The target is a response regulator from Telluribacter, possibly a single domain of it: MINHLLLIDDDPTTLKLLTLMVKRHNFAENVIVLRNGREGLDYFEKLRTGEVPHVPELIFLDVEMPVMNGWHFLEEYTTRYEHLFPNTKICICSFSFLPFDTERVRRYSSVLSYIRKPLVIEEINKLKEHELLIQNFPTPAAKSGTYAQGPNHN

The starting design is a 93-residue minibinder: SPEVAEYLRRVAVLKAHRKAAGDVVGDPLELRRILQEALPEYRALQARLRELQASDQSAAEKRAMRIEWLKLKWAMDVLTKVNREGLEAMRRQ

The predicted pose of the binder on its target:
Amino acid sequence: MINHLLLIDDDPTTLKLLTLMVKRHNFAENVIVLRNGREGLDYFEKLRTGEVPHVPELIFLDVEMPVMNGWHFLEEYTTRYEHLFPNTKICICSFSFLPFDTERVRRYSSVLSYIRKPLVIEEINKLKEHELLIQNFPTPAAKSGTYAQGPNHN
Amino acid sequence: SPEVAEYLRRVAVLKAHRKAAGDVVGDPLELRRILQEALPEYRALQARLRELQASDQSAAEKRAMRIEWLKLKWAMDVLTKVNREGLEAMRRQ
């Protein structure tokens, strides 16, 4: 599973419920919650200076936030921190999915997905199969036992 | 418009219930109580949204009302599932 997942969303109830979902469905072991883009940038500055030790493997980034929206965060992150954290990937989340946003997303090499909110368990399960995340979600050891033998010949 | 303003006031009441429910997800009986209190207004507000979506309100107002409704719906669905699982765990004890 994802060892450290970072959630950036301005709705405290959304943050609590996403945390419950990702833990209950074995998507993430540890979850870090932040309330806006400014807090997101401050967290990466603390990572850069060594004040906090755990680099997130994945960020769920809400784009519709006050104070500093997710697009502003993403631009500042790309400029200031992306080169320091090359293994951190980003899922952008929005209730509103405008056609040109797909093209805008392609400009950011750390973004692996753009997902329509609400983020439901089916979408979480799809992310487990993403090529950049599949190593975090290995098939259980039962996979070796389940290929024991074919059907009998008659 | 006054209809949209009243709708959004009722949304704010349900957001308070949603916040209170989120604060007690580890207490299945208290979570159930809060969800049961919110349910009649939640259903009434869903019906009101359908009426306002069919009205002559602006497209921007209709979109804002729908986005707020989707946030409430998702949270209610998640909290209801969490509550069901918590109540089942209590019964097994």

The site centres on a helical surface of the target, where the nonpolar Leu17, Leu18, Leu20 and Met21 lie alongside Pro12, Thr13, Thr14 and the positively charged Lys16 and Arg24. Target loops add Phe95, Ser96, Pro118, Leu119 and the acidic Asp11 and Glu64.

The starting binder meets this surface mainly with helix 3. Its Ile67, Leu70 and Lys71 gather around target Phe95, its Trp74, Val78 and Leu79 cover target Leu17, and its Glu85 pairs with target Arg24. Binder Arg18 in helix 1 forms a salt bridge with target Asp11, and binder Val25 in a loop rests on target Leu20. All the complexes described here are computed models, and the binding outcomes are predictions drawn from them, not measurements.

## Design 1: K81Y

K81Y, in helix 3, ranks about the same as the starting design. Binder Lys81 has no steady partner on the target, whereas the tyrosine hydrogen-bonds to target His25 and lies against both His25 and Ile121. These added contacts bring no predicted gain, and Lys81 stays.

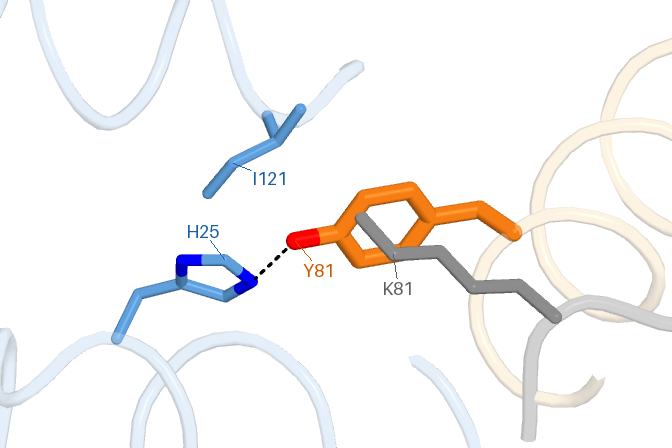
K81Y beside target His25 and Ile121, with the old side chain in gray, the new one in orange and target residues in blue. The close-ups each come from a single predicted structure, whose polar contacts are dashed; some don't hold up in repeat predictions, and the text doesn't count them.

## Design 2: G22A

With G22A in helix 1, the binder ranks better than the starting design. Gly22 only grazes target Lys16, and the alanine lightly touches target Thr13, Lys16 and Leu17. Alanine favors a helix more than glycine does, so it may steady helix 1 while filling a little space at the interface. G22A is carried forward.

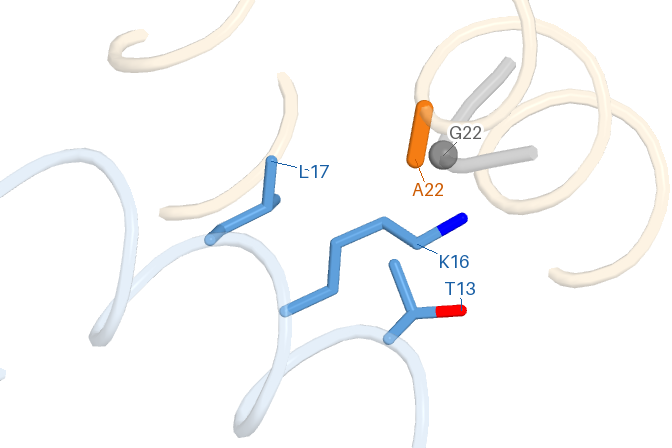
G22A with target Thr13, Lys16 and Leu17.

## Design 3: R63K

R63K, in helix 3, is roughly level with the best design so far. In that design, binder Arg63 only brushes target Ser96, and the lysine makes similarly faint contact with target Glu64 and Ser96. Both side chains are long and positive, which may make them interchangeable near an acidic residue. Arg63 is retained.

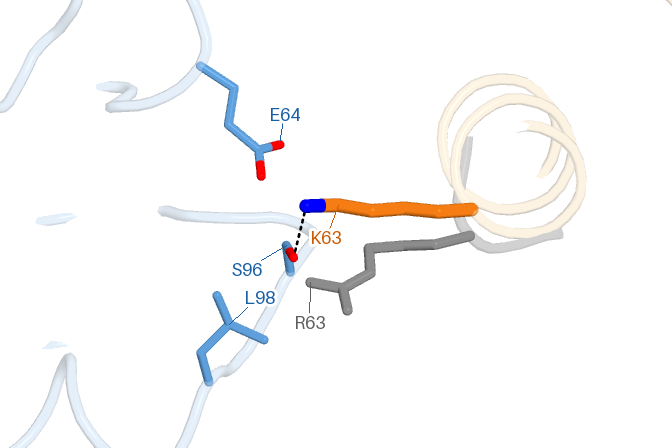
R63K near target Glu64, Ser96 and Leu98.

## Design 4: E85V

The helix 3 mutation E85V is inferior by the score to the best design so far. Binder Glu85 forms a salt bridge with target Arg24, which the short, uncharged valine scarcely reaches. Losing the charge pair is the likely cost, and the mutation is dropped.

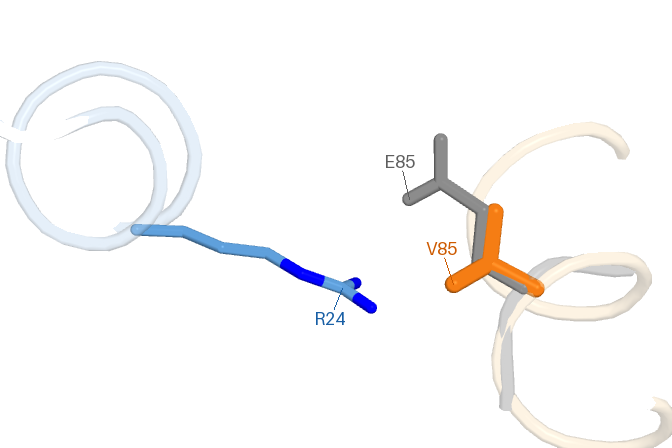
E85V and target Arg24, with the old binder laid onto the new pose.

## Design 5: R18H+D23Y

R18H+D23Y, both in helix 1, ranks better than the best design so far. Binder Arg18 bridges to target Asp11 and leans on Thr13, while His18 keeps only a light touch on Thr13. At position 23, the aspartate's salt bridge with target Lys16 gives way to tyrosine packing against the same residue.

Nearby residues gain contacts. Binder Lys15 takes over the salt bridge with target Asp11 and makes a backbone hydrogen bond with Thr13, and binder Lys19 settles against target Pro12. This rearrangement may explain the gain, though this design alone cannot assign it to either mutation. Both are carried forward with G22A.

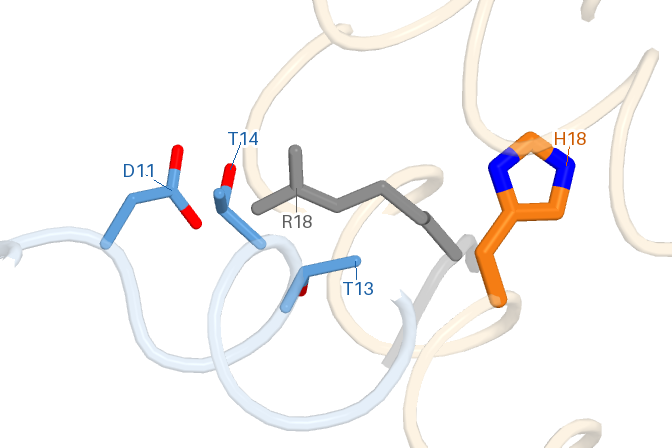
R18H with target Asp11, Thr13 and Thr14.

## Design 6: E85W

E85W, in helix 3, ranks worse than the best design so far. The tryptophan lies against target Arg24 but cannot replace the glutamate's salt bridge. In helix 1, binder Lys15 also loses its bonds to target Asp11 and Thr13, and binder Lys19 leaves target Pro12. A small and a large neutral residue both fall short at position 85, which suggests that the charge matters. Glu85 stays.

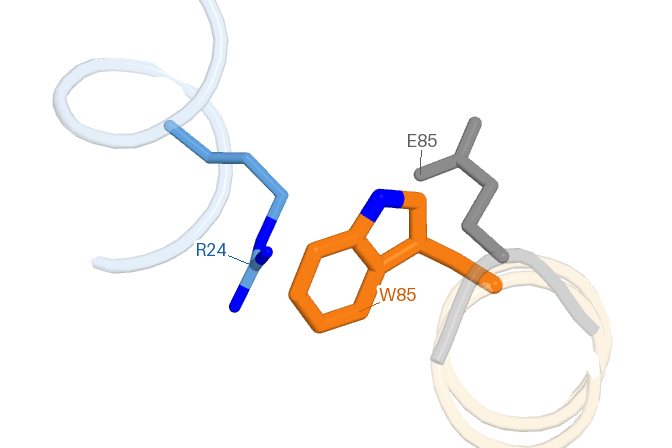
E85W beside target Arg24.

## Design 7: I67T

I67T, in helix 3, makes no clear difference in rank from the best design so far. Isoleucine and threonine both sit against target Phe95. Threonine is smaller and more polar, but its branched shape and methyl group appear sufficient to meet the ring. The mutation is not adopted.

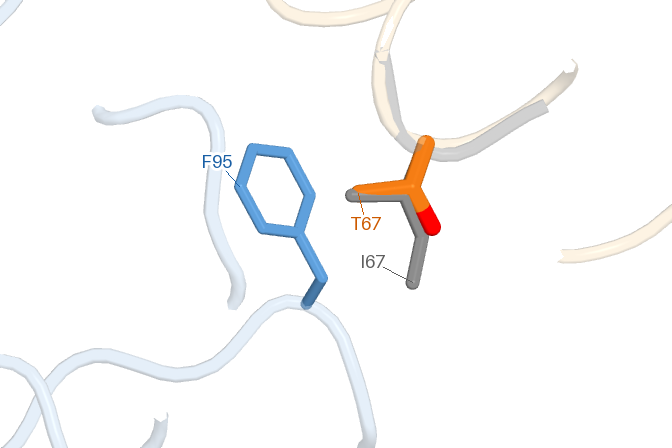
I67T next to target Phe95.

## Design 8: L79A

L79A, in helix 3, is far inferior by the score to the best design so far. Binder Leu79 packs against target Leu17, and with alanine the binder cannot be placed reliably on the target, so there are no new contacts to interpret. The methyl group is probably too short to maintain an important hydrophobic contact. Leu79 is kept.

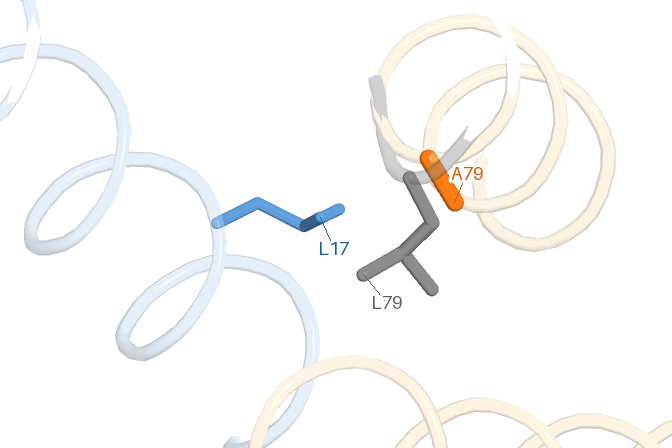
L79A with target Leu17.

## Design 9: A16S

The binder with A16S in helix 1 ranks on a par with the best design so far. Alanine and serine each just skim target Thr13, and the added hydroxyl finds no hydrogen bond on the target. This marginal position seems to accept either small residue, and Ala16 remains.

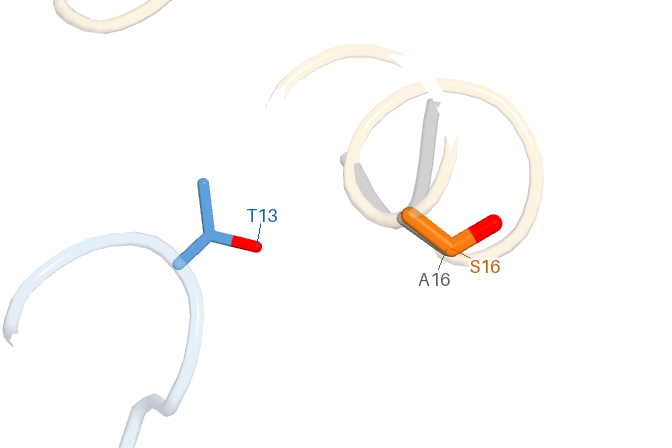
A16S near target Thr13.

## Design 10: A75L

A75L, in helix 3, ranks far worse than the best design so far. Like the alanine, the leucine makes only glancing contact with target Thr13 and Leu17. Elsewhere, binder Val78 gains contact with target Leu17, but binder Lys15 loses its bonds to target Asp11 and Thr13, and binder Lys19 comes off target Pro12. The extra bulk may disturb how the two binder helices sit on the target. Ala75 stays.

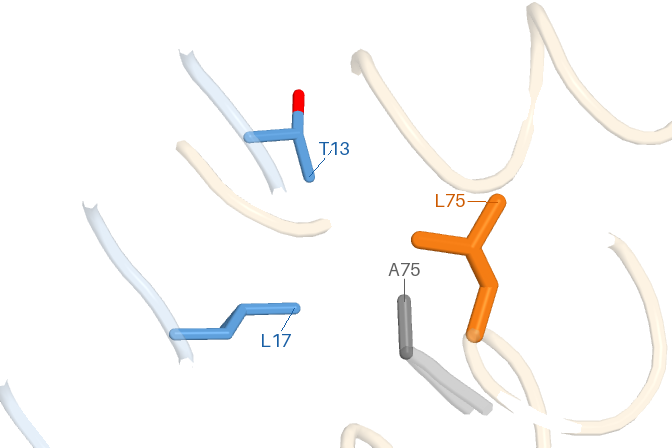
A75L with target Thr13 and Leu17.

## Design 11: K15Q+V25L

K15Q+V25L, in helix 1 and the loop after it, is far inferior by the score to the best design so far. The neutral glutamine gives up Lys15's salt bridge with target Asp11 and the backbone hydrogen bond with Thr13, which it now hardly touches. Binder Val25 rests on target Leu20, whereas the longer leucine meets Leu17 instead.

Binder Lys19 also loses its packing on target Thr13 and Lys16. Binder Val78 gains target Leu17, and binder Glu68 is no longer close to the like-charged target Asp11, but these changes do not compensate. A loosened helix 1 is a plausible cause, although the effects of the two mutations cannot be separated. Neither is kept.

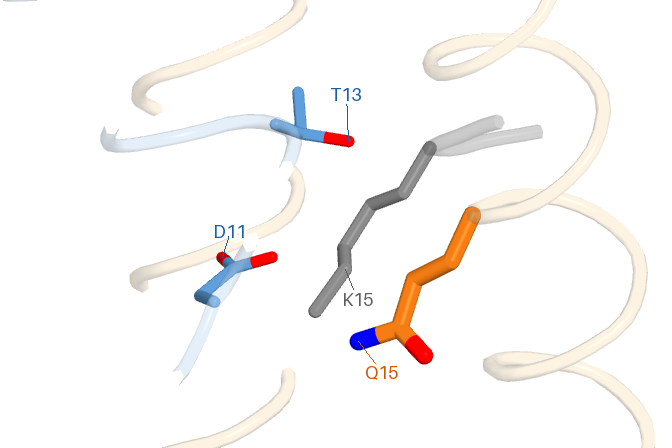
K15Q beside target Asp11 and Thr13.

## Design 12: L79D

With L79D in helix 3, the binder ranks far worse than the best design so far. The leucine covers target Leu17, while the aspartate variant yields no dependable model of the complex. A short, charged side chain is a poor partner for a leucine. Together with L79A, this points to a need for nonpolar bulk here, and Leu79 is retained.

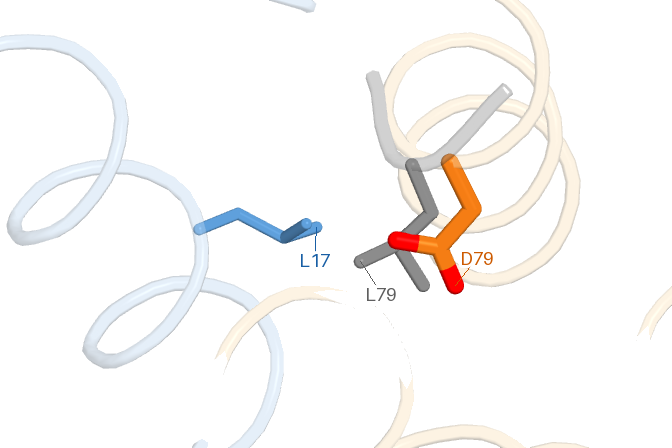
L79D near target Leu17.

## Design 13: Y23D

Y23D, which restores the starting residue in helix 1, is far superior by the score to the best design so far. The tyrosine's packing against target Lys16 is replaced by a salt bridge, and an opposite charge appears to suit that lysine better than an aromatic ring does.

The reversion is carried forward, leaving R18H+G22A. This binder differs from design 2 only by R18H and ranks above it, so the gain in design 5 can be traced to R18H, with D23Y working against it.

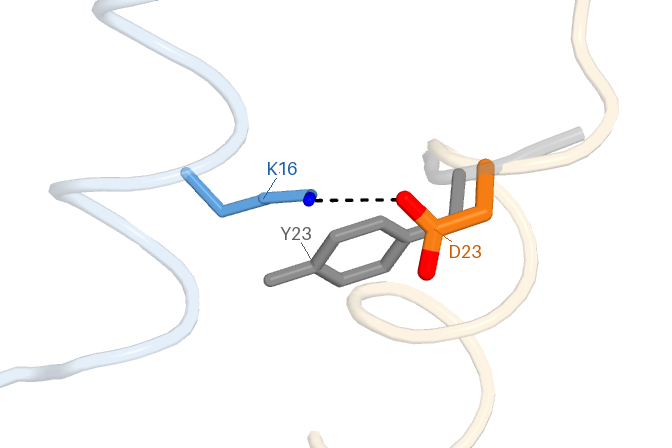
Y23D with target Lys16.

## Design 14: K81R

K81R, in helix 3, ranks about equal to the best design so far. The arginine reaches target Ile121, where the lysine has no lasting contact. As with tyrosine, extra contact from this position seems to add little to predicted binding, and Lys81 stays.

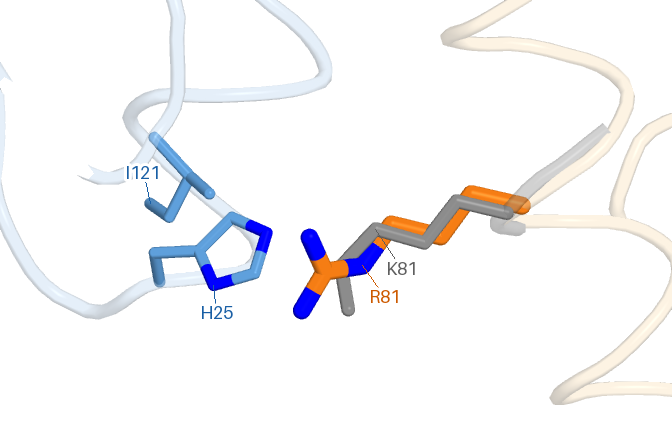
K81R beside target His25 and Ile121.

## Design 15: W74I

W74I, in helix 3, ranks far worse than the best design so far. Binder Trp74 nestles among target Thr14, Leu17, Leu18, Met21 and Pro118, and hydrogen-bonds to the backbone of target Leu119. Isoleucine keeps only the Pro118 contact, and new packing of binder Ala75 and Val78 on target Leu17 does not make up the loss. The likely reason is that isoleucine has neither the broad indole ring nor its hydrogen-bond donor. Trp74 is kept.

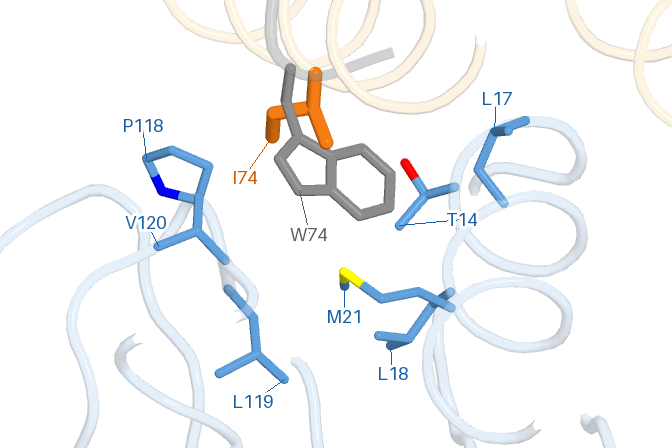
W74I among target Thr14, Leu17, Leu18, Met21, Pro118, Leu119 and Val120.

## What this target wants

The best design overall is design 13, which carries R18H+G22A, ranks far better than the start and has a confidently predicted interface: SPEVAEYLRRVAVLKAHHKAAADVVGDPLELRRILQEALPEYRALQARLRELQASDQSAAEKRAMRIEWLKLKWAMDVLTKVNREGLEAMRRQ

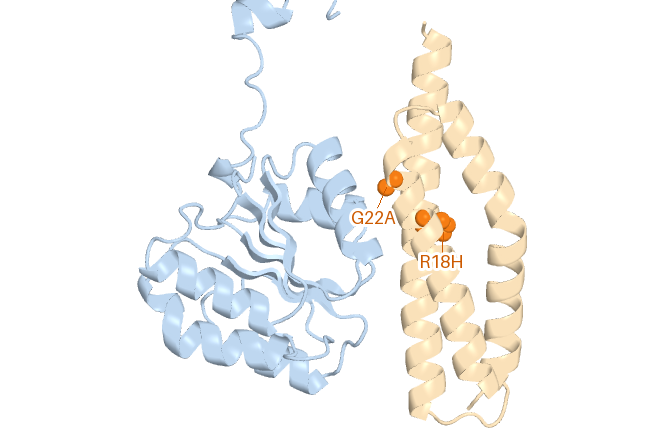
The whole final complex, with the target in pale blue, the binder in pale orange and the side chains that differ from the start as orange spheres.

The predictions favor a hydrophobic centre on binder helix 3. Trp74 fills the space between the target's helical surface and its Pro118 loop, and Leu79 covers target Leu17. Binder Ile67, Leu70 and Lys71 pack around target Phe95, with threonine tolerated at position 67, and binder Val25 rests on target Leu20.

Around that centre, they favor complementary charges, most clearly binder Asp23 opposite target Lys16 and binder Glu85 opposite target Arg24. In the final model, binder Arg63 pairs with target Glu64, and binder Lys15 and Lys71 pair with target Asp11, although the like-charged binder Glu68 remains close to it. In helix 1, alanine is preferred to glycine at position 22 and histidine to arginine at position 18, the latter perhaps because it lets Lys15 and Lys19 engage the target.

The predictions argue against shrinking Trp74, placing a small or charged residue at position 79, adding bulk at Ala75, swapping the acids at positions 23 and 85 for neutral residues, and combining K15Q with V25L. The mutations tried at positions 16, 63, 67 and 81 change little, even when they add contacts.